Mutating a minibinder against a SpoIIAA-like protein

The target, a SpoIIAA-like protein from Alphaproteobacteria: MPLHMDIMPIQRLVVIVAHGEITADDLANNVKELIEAKVSHYAKIIDVSSSHWVLTKEQIDAIAERLRGDPDSEMRAPVAFIVSANDEGFAQAFAGITAGDRPVRLFHSLHQARRWLEELRLAA

The starting binder, 66 residues long: MTIEEQIESVRRRRQSLESFAQLFLPAFLPPSDSPAARERRRRFRAFTRAGLRSYDREIEALRRLL

Here is the predicted structure of the unmutated complex.
Amino acid sequence: MPLHMDIMPIQRLVVIVAHGEITADDLANNVKELIEAKVSHYAKIIDVSSSHWVLTKEQIDAIAERLRGDPDSEMRAPVAFIVSANDEGFAQAFAGITAGDRPVRLFHSLHQARRWLEELRLAA
Amino acid sequence: MTIEEQIESVRRRRQSLESFAQLFLPAFLPPSDSPAARERRRRFRAFTRAGLRSYDREIEALRRLL
Repeated sequence: MPLHMDIMPIQRLVVIVAHGEITADDLANNVKELIEAKVSHYAKIIDVSSSHWVLTKEQIDAIAERLRGDPDSEMRAPVAFIVSANDEGFAQAFAGITAGDRPVRLFHSLHQARRWLEELRLAA
Repeated sequence: MTIEEQIESVRRRRQSLESFAQLFLPAFLPPSDSPAARERRRRFRAFTRAGLRSYDREIEALRRLL
């Protein structure tokens, strides 16, 4: 399965790992599972470092509409993305992400992502 | 890995960034009239374009080795 999701209730954390080609159906099913599990307020680590994403505008809009109905956007849970260390284009694209209502940050390893989430937890 | 295989690898990463960024905007930087929200979206779009150009430069550099 190209999207694997682990839910850790004690840590209030969801880890999603994307591997290989990610279709719109794969993403829609993962979003549905996430919403049904009622963990939208959990912190998230999303590893896209070994994945390939090709989605049409229509597919993106449909998935985005489902996410807009999700309470997670209102709860401002942090999101850590893991990308390949050698992926300069992704690193460049995320260089401009700043703290806002929802902390979003990019890392090259799970260890770095977990450390950042712990720092945010302690500061809250 | 051949030069052509390296070019294709970069193209796949470029395509993935393009698709992911288009999803990222509505999912994590939703529309809002606040100046801060507009600035975050503007910056993300600008940095995404820079990332795409970085891939394009990488492809061009590899093509010169053919």

The site was a hydrophobic surface with polar edges. The binder's first helix ran past the target's His52 and Trp53 and lay against Ile60, Phe81, Phe90 and Phe94. Its second helix followed the target from Asp87 to Gly100. All structures and binding effects here were computed, not measured.

Versus the running best, at this point the starting design, R13P + F47Y was predicted to be the weaker binder. The binder's Arg13 had only grazed the target, but proline there could disturb the first helix. Its Phe47 had rested on the target's Ala93, Ala95 and Gly96, of which tyrosine kept only Ala93. Either mutation could have been responsible.

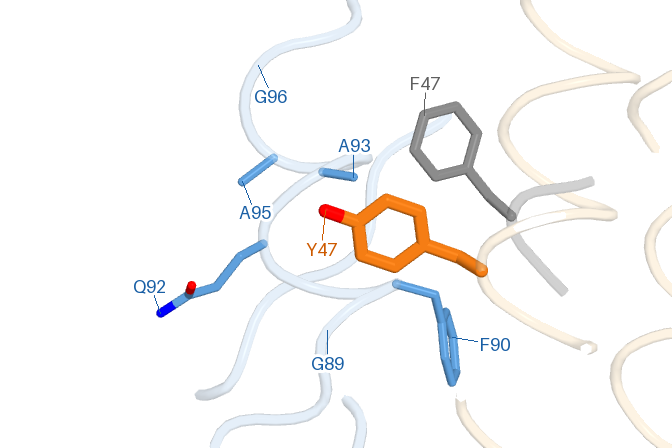
F47Y near the target's Ala93, Ala95 and Gly96, with the old side chain gray, the new one orange and target residues blue. Throughout, dashed lines are the polar contacts of just the one model drawn; the text follows the consensus of the predictions, so the two can differ.

The binder bearing L23D + G51N was modelled as engaging the target far less tightly than the running best. Its Leu23 had nestled among the target's Leu27, Ile60 and Ile63, where a charged aspartate would probably be costly to bury. Asparagine also added bulk near the target's Gly89. The variant could not be placed reliably, so both explanations rest on the earlier structure.

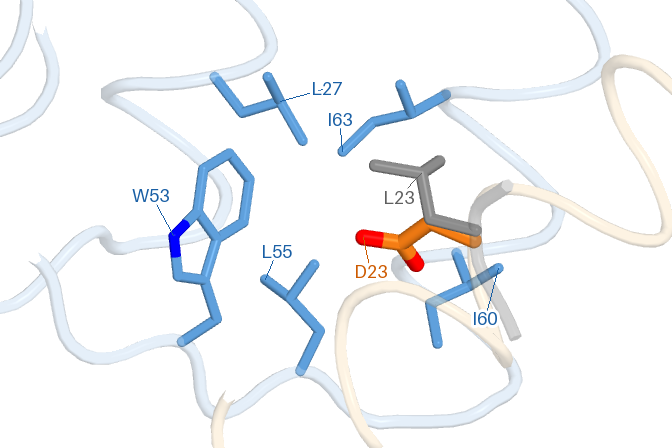
L23D overlaid on the earlier pose, beside the target's Leu27, Ile60 and Ile63.

Under R12H + L23V, predicted affinity went down, and no dependable structure emerged. Valine kept binder position 23 hydrophobic, but it is shorter than leucine and less comfortable in a helix. Histidine, meanwhile, may not have reproduced the contact between the binder's Arg12 and the target's His52.

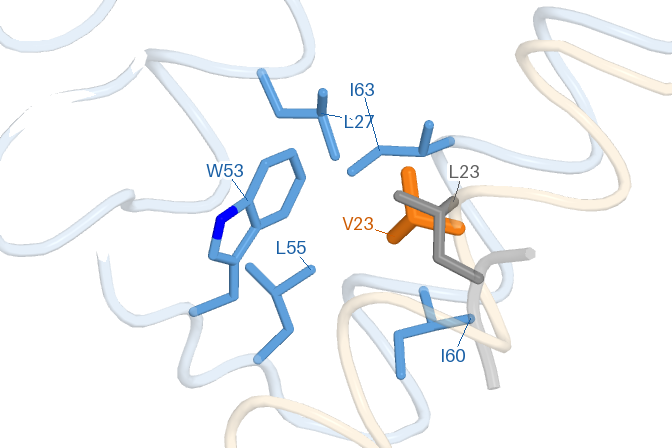
L23V with the target's Leu27, Ile60 and Ile63.

L17E + L23Y was expected to weaken binding greatly. The binder's Leu17 had touched the target's Phe90 and Ala93, nonpolar partners with little to offer a glutamate. Tyrosine may also have been too large for the space the binder's Leu23 had filled, though the variant's own contacts were uncertain.

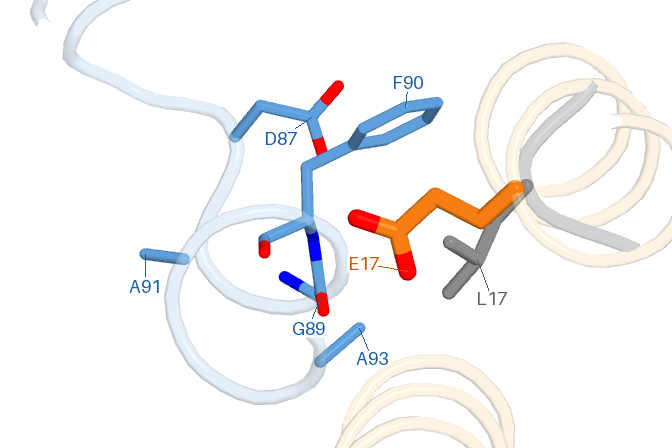
L17E superimposed on the earlier pose, near the target's Phe90 and Ala93.

Variant S19M + F24R was computed to be strongly affinity-lowering and had no well-defined binding mode. The binder's Ser19 had hydrogen-bonded to the backbone of the target's Trp53 and Leu55, a role methionine is ill equipped for. Its Phe24 had sat among the target's Phe81, Phe94, Ile97 and Val104, presumably a poor home for arginine's charge.

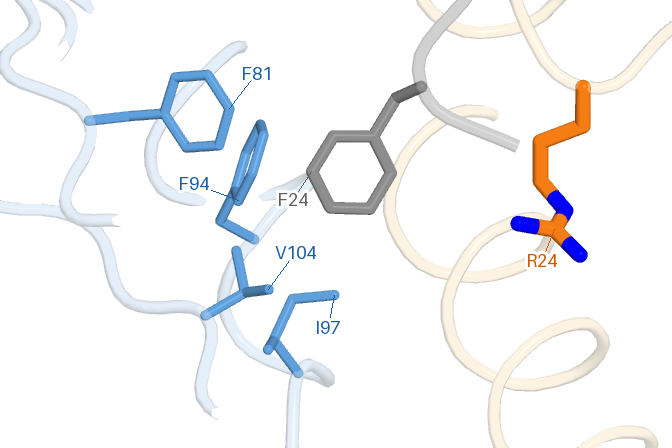
F24R laid over the earlier pose, among the target's Phe81, Phe94, Ile97 and Val104.

For this binder, F47R + G51Y was predicted to hinder binding. Arginine replaced a ring lying on the target's Ala93, while tyrosine replaced a glycine that skimmed the target's Gly89 and Gln92. Crowding is plausible where two helices pass so closely, but the modelled complex was too uncertain to confirm it.

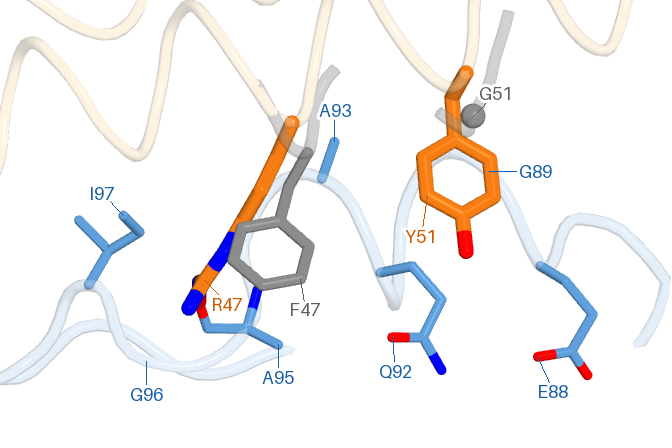
F47R + G51Y alongside the target's Gly89, Gln92, Ala93 and Ala95.

Versus the running best, Q22A + A50I was modelled as about an equally good binder, and it was not kept. Binder position 22 still touched the target's Ile60, and position 50 still touched its Gln92, although the binder's Ser19 and Tyr55 each lost a hydrogen bond to the target's backbone. The mutated positions may be tolerant, or their effects may have cancelled.

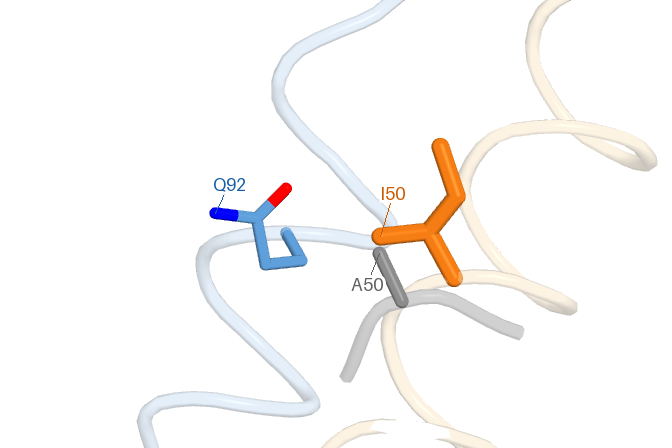
A50I next to the target's Gln92.

The binder bearing S16V + F20Y was expected to hold the target much less tightly than the running best, and its placement was unresolved. Valine lacks the hydroxyl with which the binder's Ser16 had bonded to the backbone of the target's Trp53. Tyrosine added a hydroxyl to a ring surrounded by the target's Trp53, Phe81, Phe90 and Phe94, where it may have found neither room nor a partner.

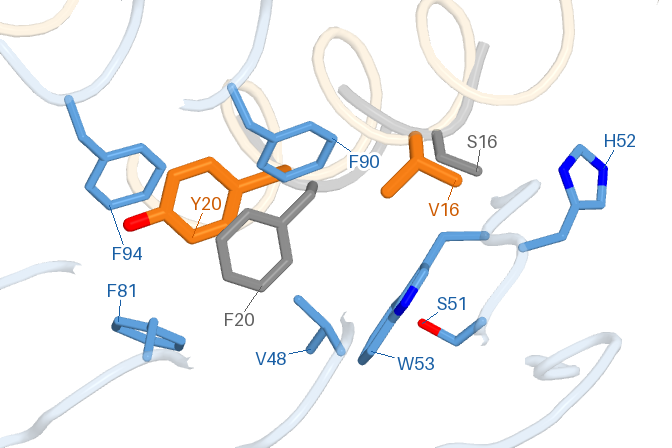
S16V + F20Y overlaid on the earlier pose, with the target's Trp53, Phe81, Phe90 and Phe94.

Under F20Y + R40H, computed affinity fell steeply, again without a trustworthy structure. The binder's Arg40 had leaned on the target's Gly100, which histidine might not reach. Two large losses sharing F20Y cast suspicion on the added hydroxyl, although that mutation was never tested alone.

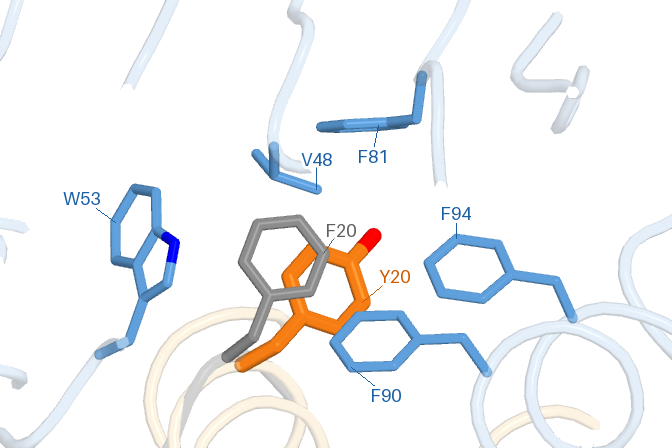
F20Y superimposed on the earlier pose, among the target's Trp53, Phe81, Phe90 and Phe94.

The prediction for R12Y + Q15E was that it strengthened binding greatly, making it the running best. Like the arginine before it, the binder's Tyr12 touched the target's His52, but it also lay against Ser50 and hydrogen-bonded to that residue's backbone. The binder's Glu15 rested on His52 without glutamine's hydrogen bond. The whole binder shifted, and its Ser16 traded the backbone of the target's Trp53 for that of Val48 and Ser49. With so much rearranged, neither mutation can take sole credit.

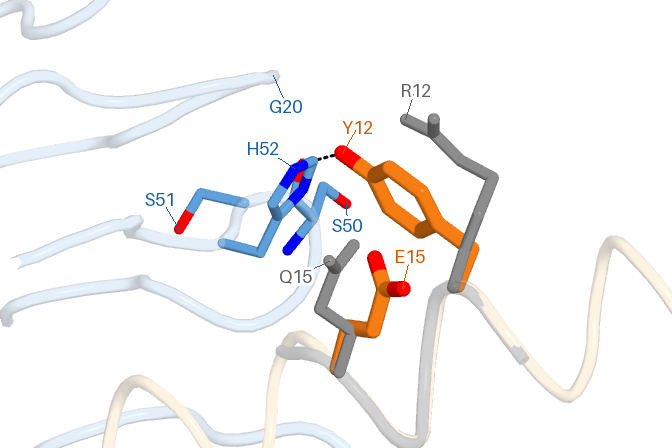
R12Y + Q15E near the target's Ser50 and His52, with the previous binder overlaid on the variant's pose.

Variant Y12R + F47N was predicted to be affinity-enhancing and became the running best, carrying Q15E with it. The pose moved again. Restored to the binder, Arg12 gave up tyrosine's hold on the target's Ser50 for a salt bridge to Glu21 and a hydrogen bond to His52. The binder's Glu15 also bonded to His52, and its Ser16 returned to the target's Trp53. Where phenylalanine had touched the target's Ala93 and Phe94, the binder's Asn47 kept Ala93 and hydrogen-bonded to the backbone of Ala95, suggesting that a small amide suits this loop.

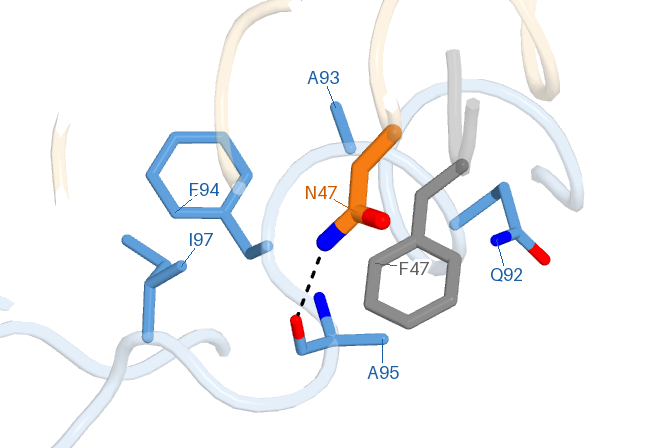
F47N beside the target's Ala93, Phe94 and Ala95.

For this binder, R40H + N47I severely hindered modelled binding and left no reliable pose. By now the binder's Arg40 had been hydrogen-bonding to the backbone of the target's Ile97, Thr98, Ala99 and Arg102. Histidine is probably too short to maintain that network, and an isoleucine side chain cannot supply asparagine's hydrogen bond.

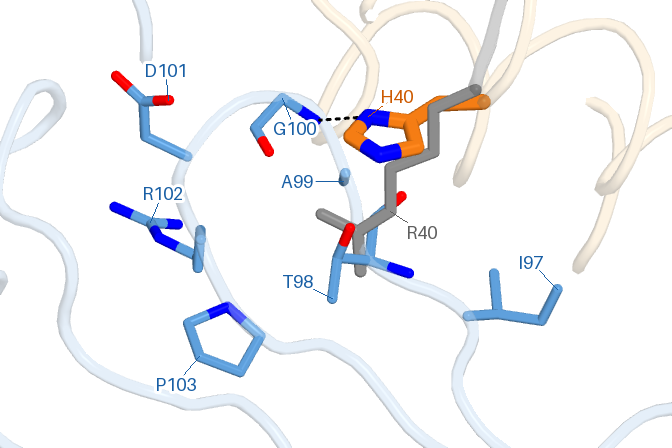
R40H with the target's residues from Ile97 to Pro103.

Versus the running best, S16V + N47L was computed to be much the weaker binder. Its Val16 merely brushed the target's Ser51, and its Leu47 lay on the target's Ala93 and Ile97. Both positions lost their hydrogen bonds to the target's backbone, and the binder's Arg12 let go of the target's Glu21 and His52. New contacts elsewhere apparently could not compensate.

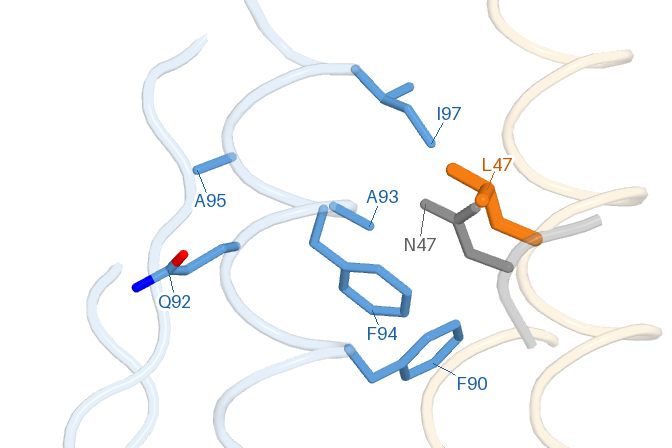
N47L near the target's Ala93, Ala95 and Ile97.

The binder bearing F24Y + R40G was predicted to engage the target far more loosely than the running best. Glycine abandoned arginine's hydrogen bonds to the target loop. The binder's Tyr24 stayed against the target's Phe81, Phe94 and Ile97 but lost Val104. The missing arginine looks the larger change, though a hydroxyl in that oily pocket could also have contributed.

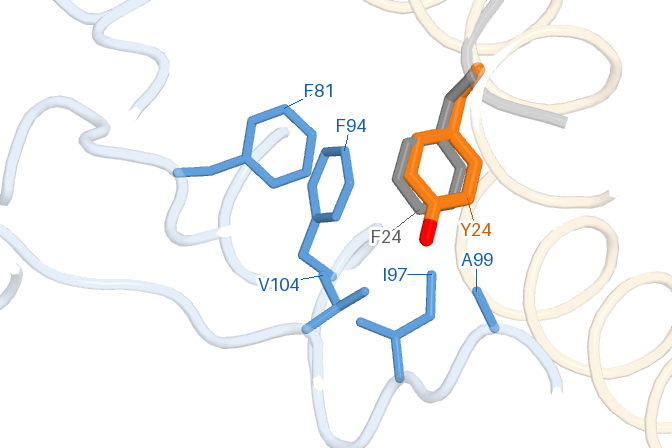
F24Y among the target's Phe81, Phe94, Ile97 and Val104.

Under R12L + R13K, expected affinity dropped sharply. The binder's Leu12 still touched the target's His52 but could neither hydrogen-bond to it nor pair with Glu21. Its Lys13 hardly reached the target's Asp87, on which arginine had rested. Nonpolar contact with His52 seems not to have been enough in this pose.

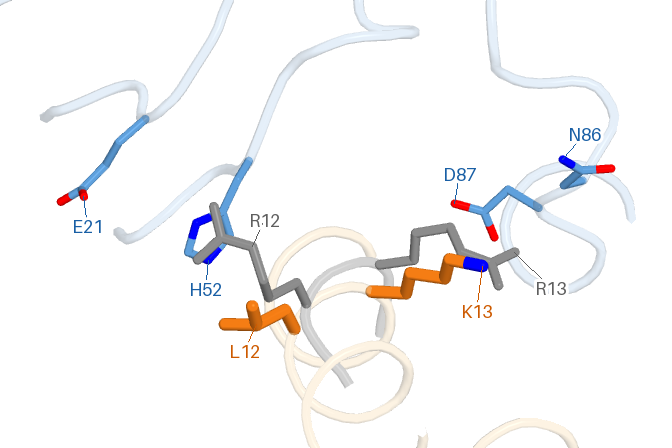
R12L + R13K with the target's Glu21, His52, Asn86 and Asp87.

A37R + A50I was expected to strengthen binding, and it became the running best. The binder's Ala37 had made no lasting contact, whereas Arg37 formed a salt bridge with the target's Asp101. The binder's Arg40 joined in on that aspartate, and its Pro30 met the target's Ser73. Isoleucine simply kept alanine's contact with the target's Gln92. Since A50I had earlier been part of a neutral pair, A37R is the likelier contributor, but no variant isolated it.

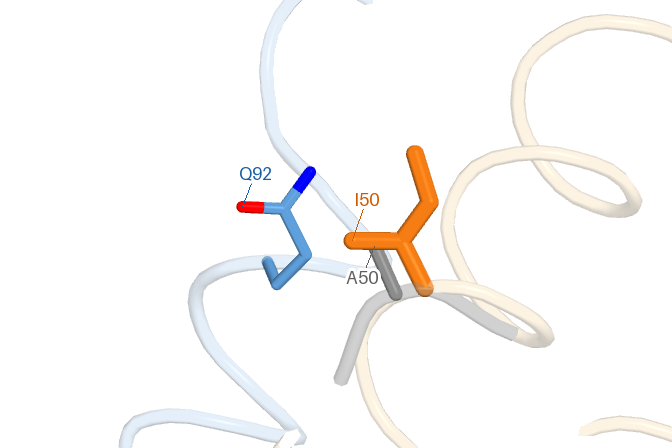
A50I and the target's Gln92.

Variant L17Y + F20I was modelled as strongly affinity-lowering, with no convincing placement on the target. Isoleucine removed the binder ring that had fitted against the target's Phe81, Phe90 and Phe94, possibly leaving a gap. Tyrosine may also have crowded the target's Gly89 and Phe90, where the binder's Leu17 had sat.

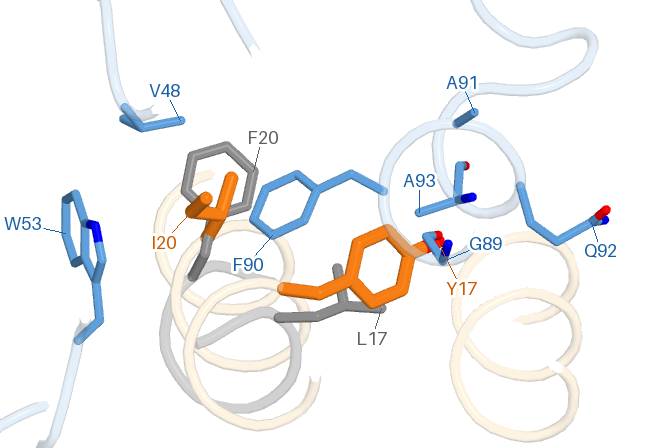
L17Y + F20I laid over the earlier pose, near the target's Trp53, Gly89, Phe90 and Ala93.

For this binder, R13K + L17F was computed to hinder binding. The binder's Arg13 had hydrogen-bonded to the backbone of the target's Asn86 and rested on Asp87, both of which lysine only grazed. The binder's Phe17 added a contact with the target's Ala93, but its Arg12 lost the hydrogen bond to the target's His52 and its Phe24 slipped off the target's Ile97. The extra packing may have come at the expense of more useful interactions.

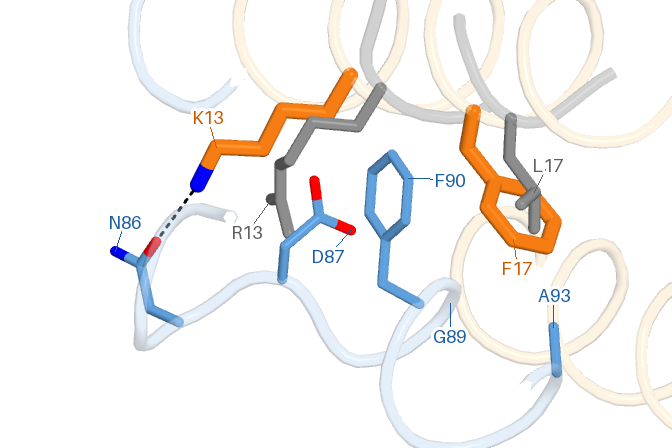
R13K + L17F beside the target's Asn86, Asp87, Phe90 and Ala93.

The best design overall carried Q15E + A37R + F47N + A50I, with position 12 back at its original arginine, and was predicted to bind far better than the start.

Its sequence: MTIEEQIESVRRRRESLESFAQLFLPAFLPPSDSPARRERRRRFRANTRIGLRSYDREIEALRRLL

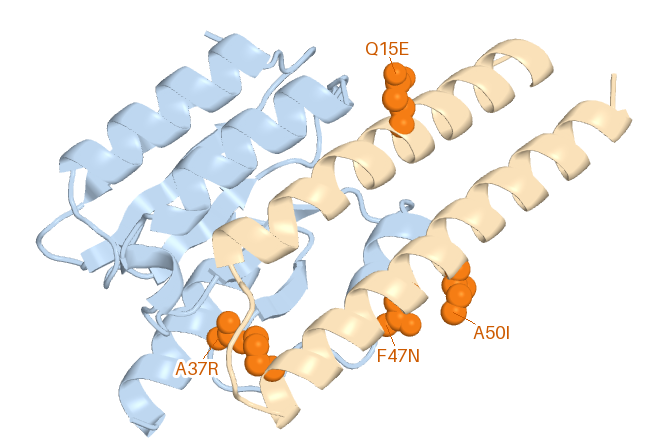
The final complex, with the target pale blue, the binder pale orange and the side chains that differ from the start as orange spheres.

Against this target, the predictions favor a hydrophobic center on the binder's first helix. That means phenylalanine at 20 against the target's Phe81, Phe90 and Phe94, phenylalanine at 24 reaching its Ile97 and Val104, and leucines at 17 and 23 against its Phe90 and Ile60, respectively. Every variant that changed the charge, polarity or size of these binder residues fared worse, though each carried a second mutation. The binder's Phe28, Phe44 and Tyr55 also lined the interface but were never varied.

Around that center, the predictions favor side chains that hydrogen-bond to the target's backbone: serine at binder position 16, asparagine at 47, and arginine at 13 and 40. They also favor the binder's Arg12 and Glu15 together at the target's His52, with Arg12 reaching the target's Glu21, and arginines at 37 and 40 paired with its Asp101. Binder positions 22 and 50 appear more forgiving. The changes to avoid are charges or hydroxyls in the hydrophobic center, proline within the first helix, shorter replacements for the arginines at 13 and 40, and aliphatic side chains in place of those that bond to the target's backbone.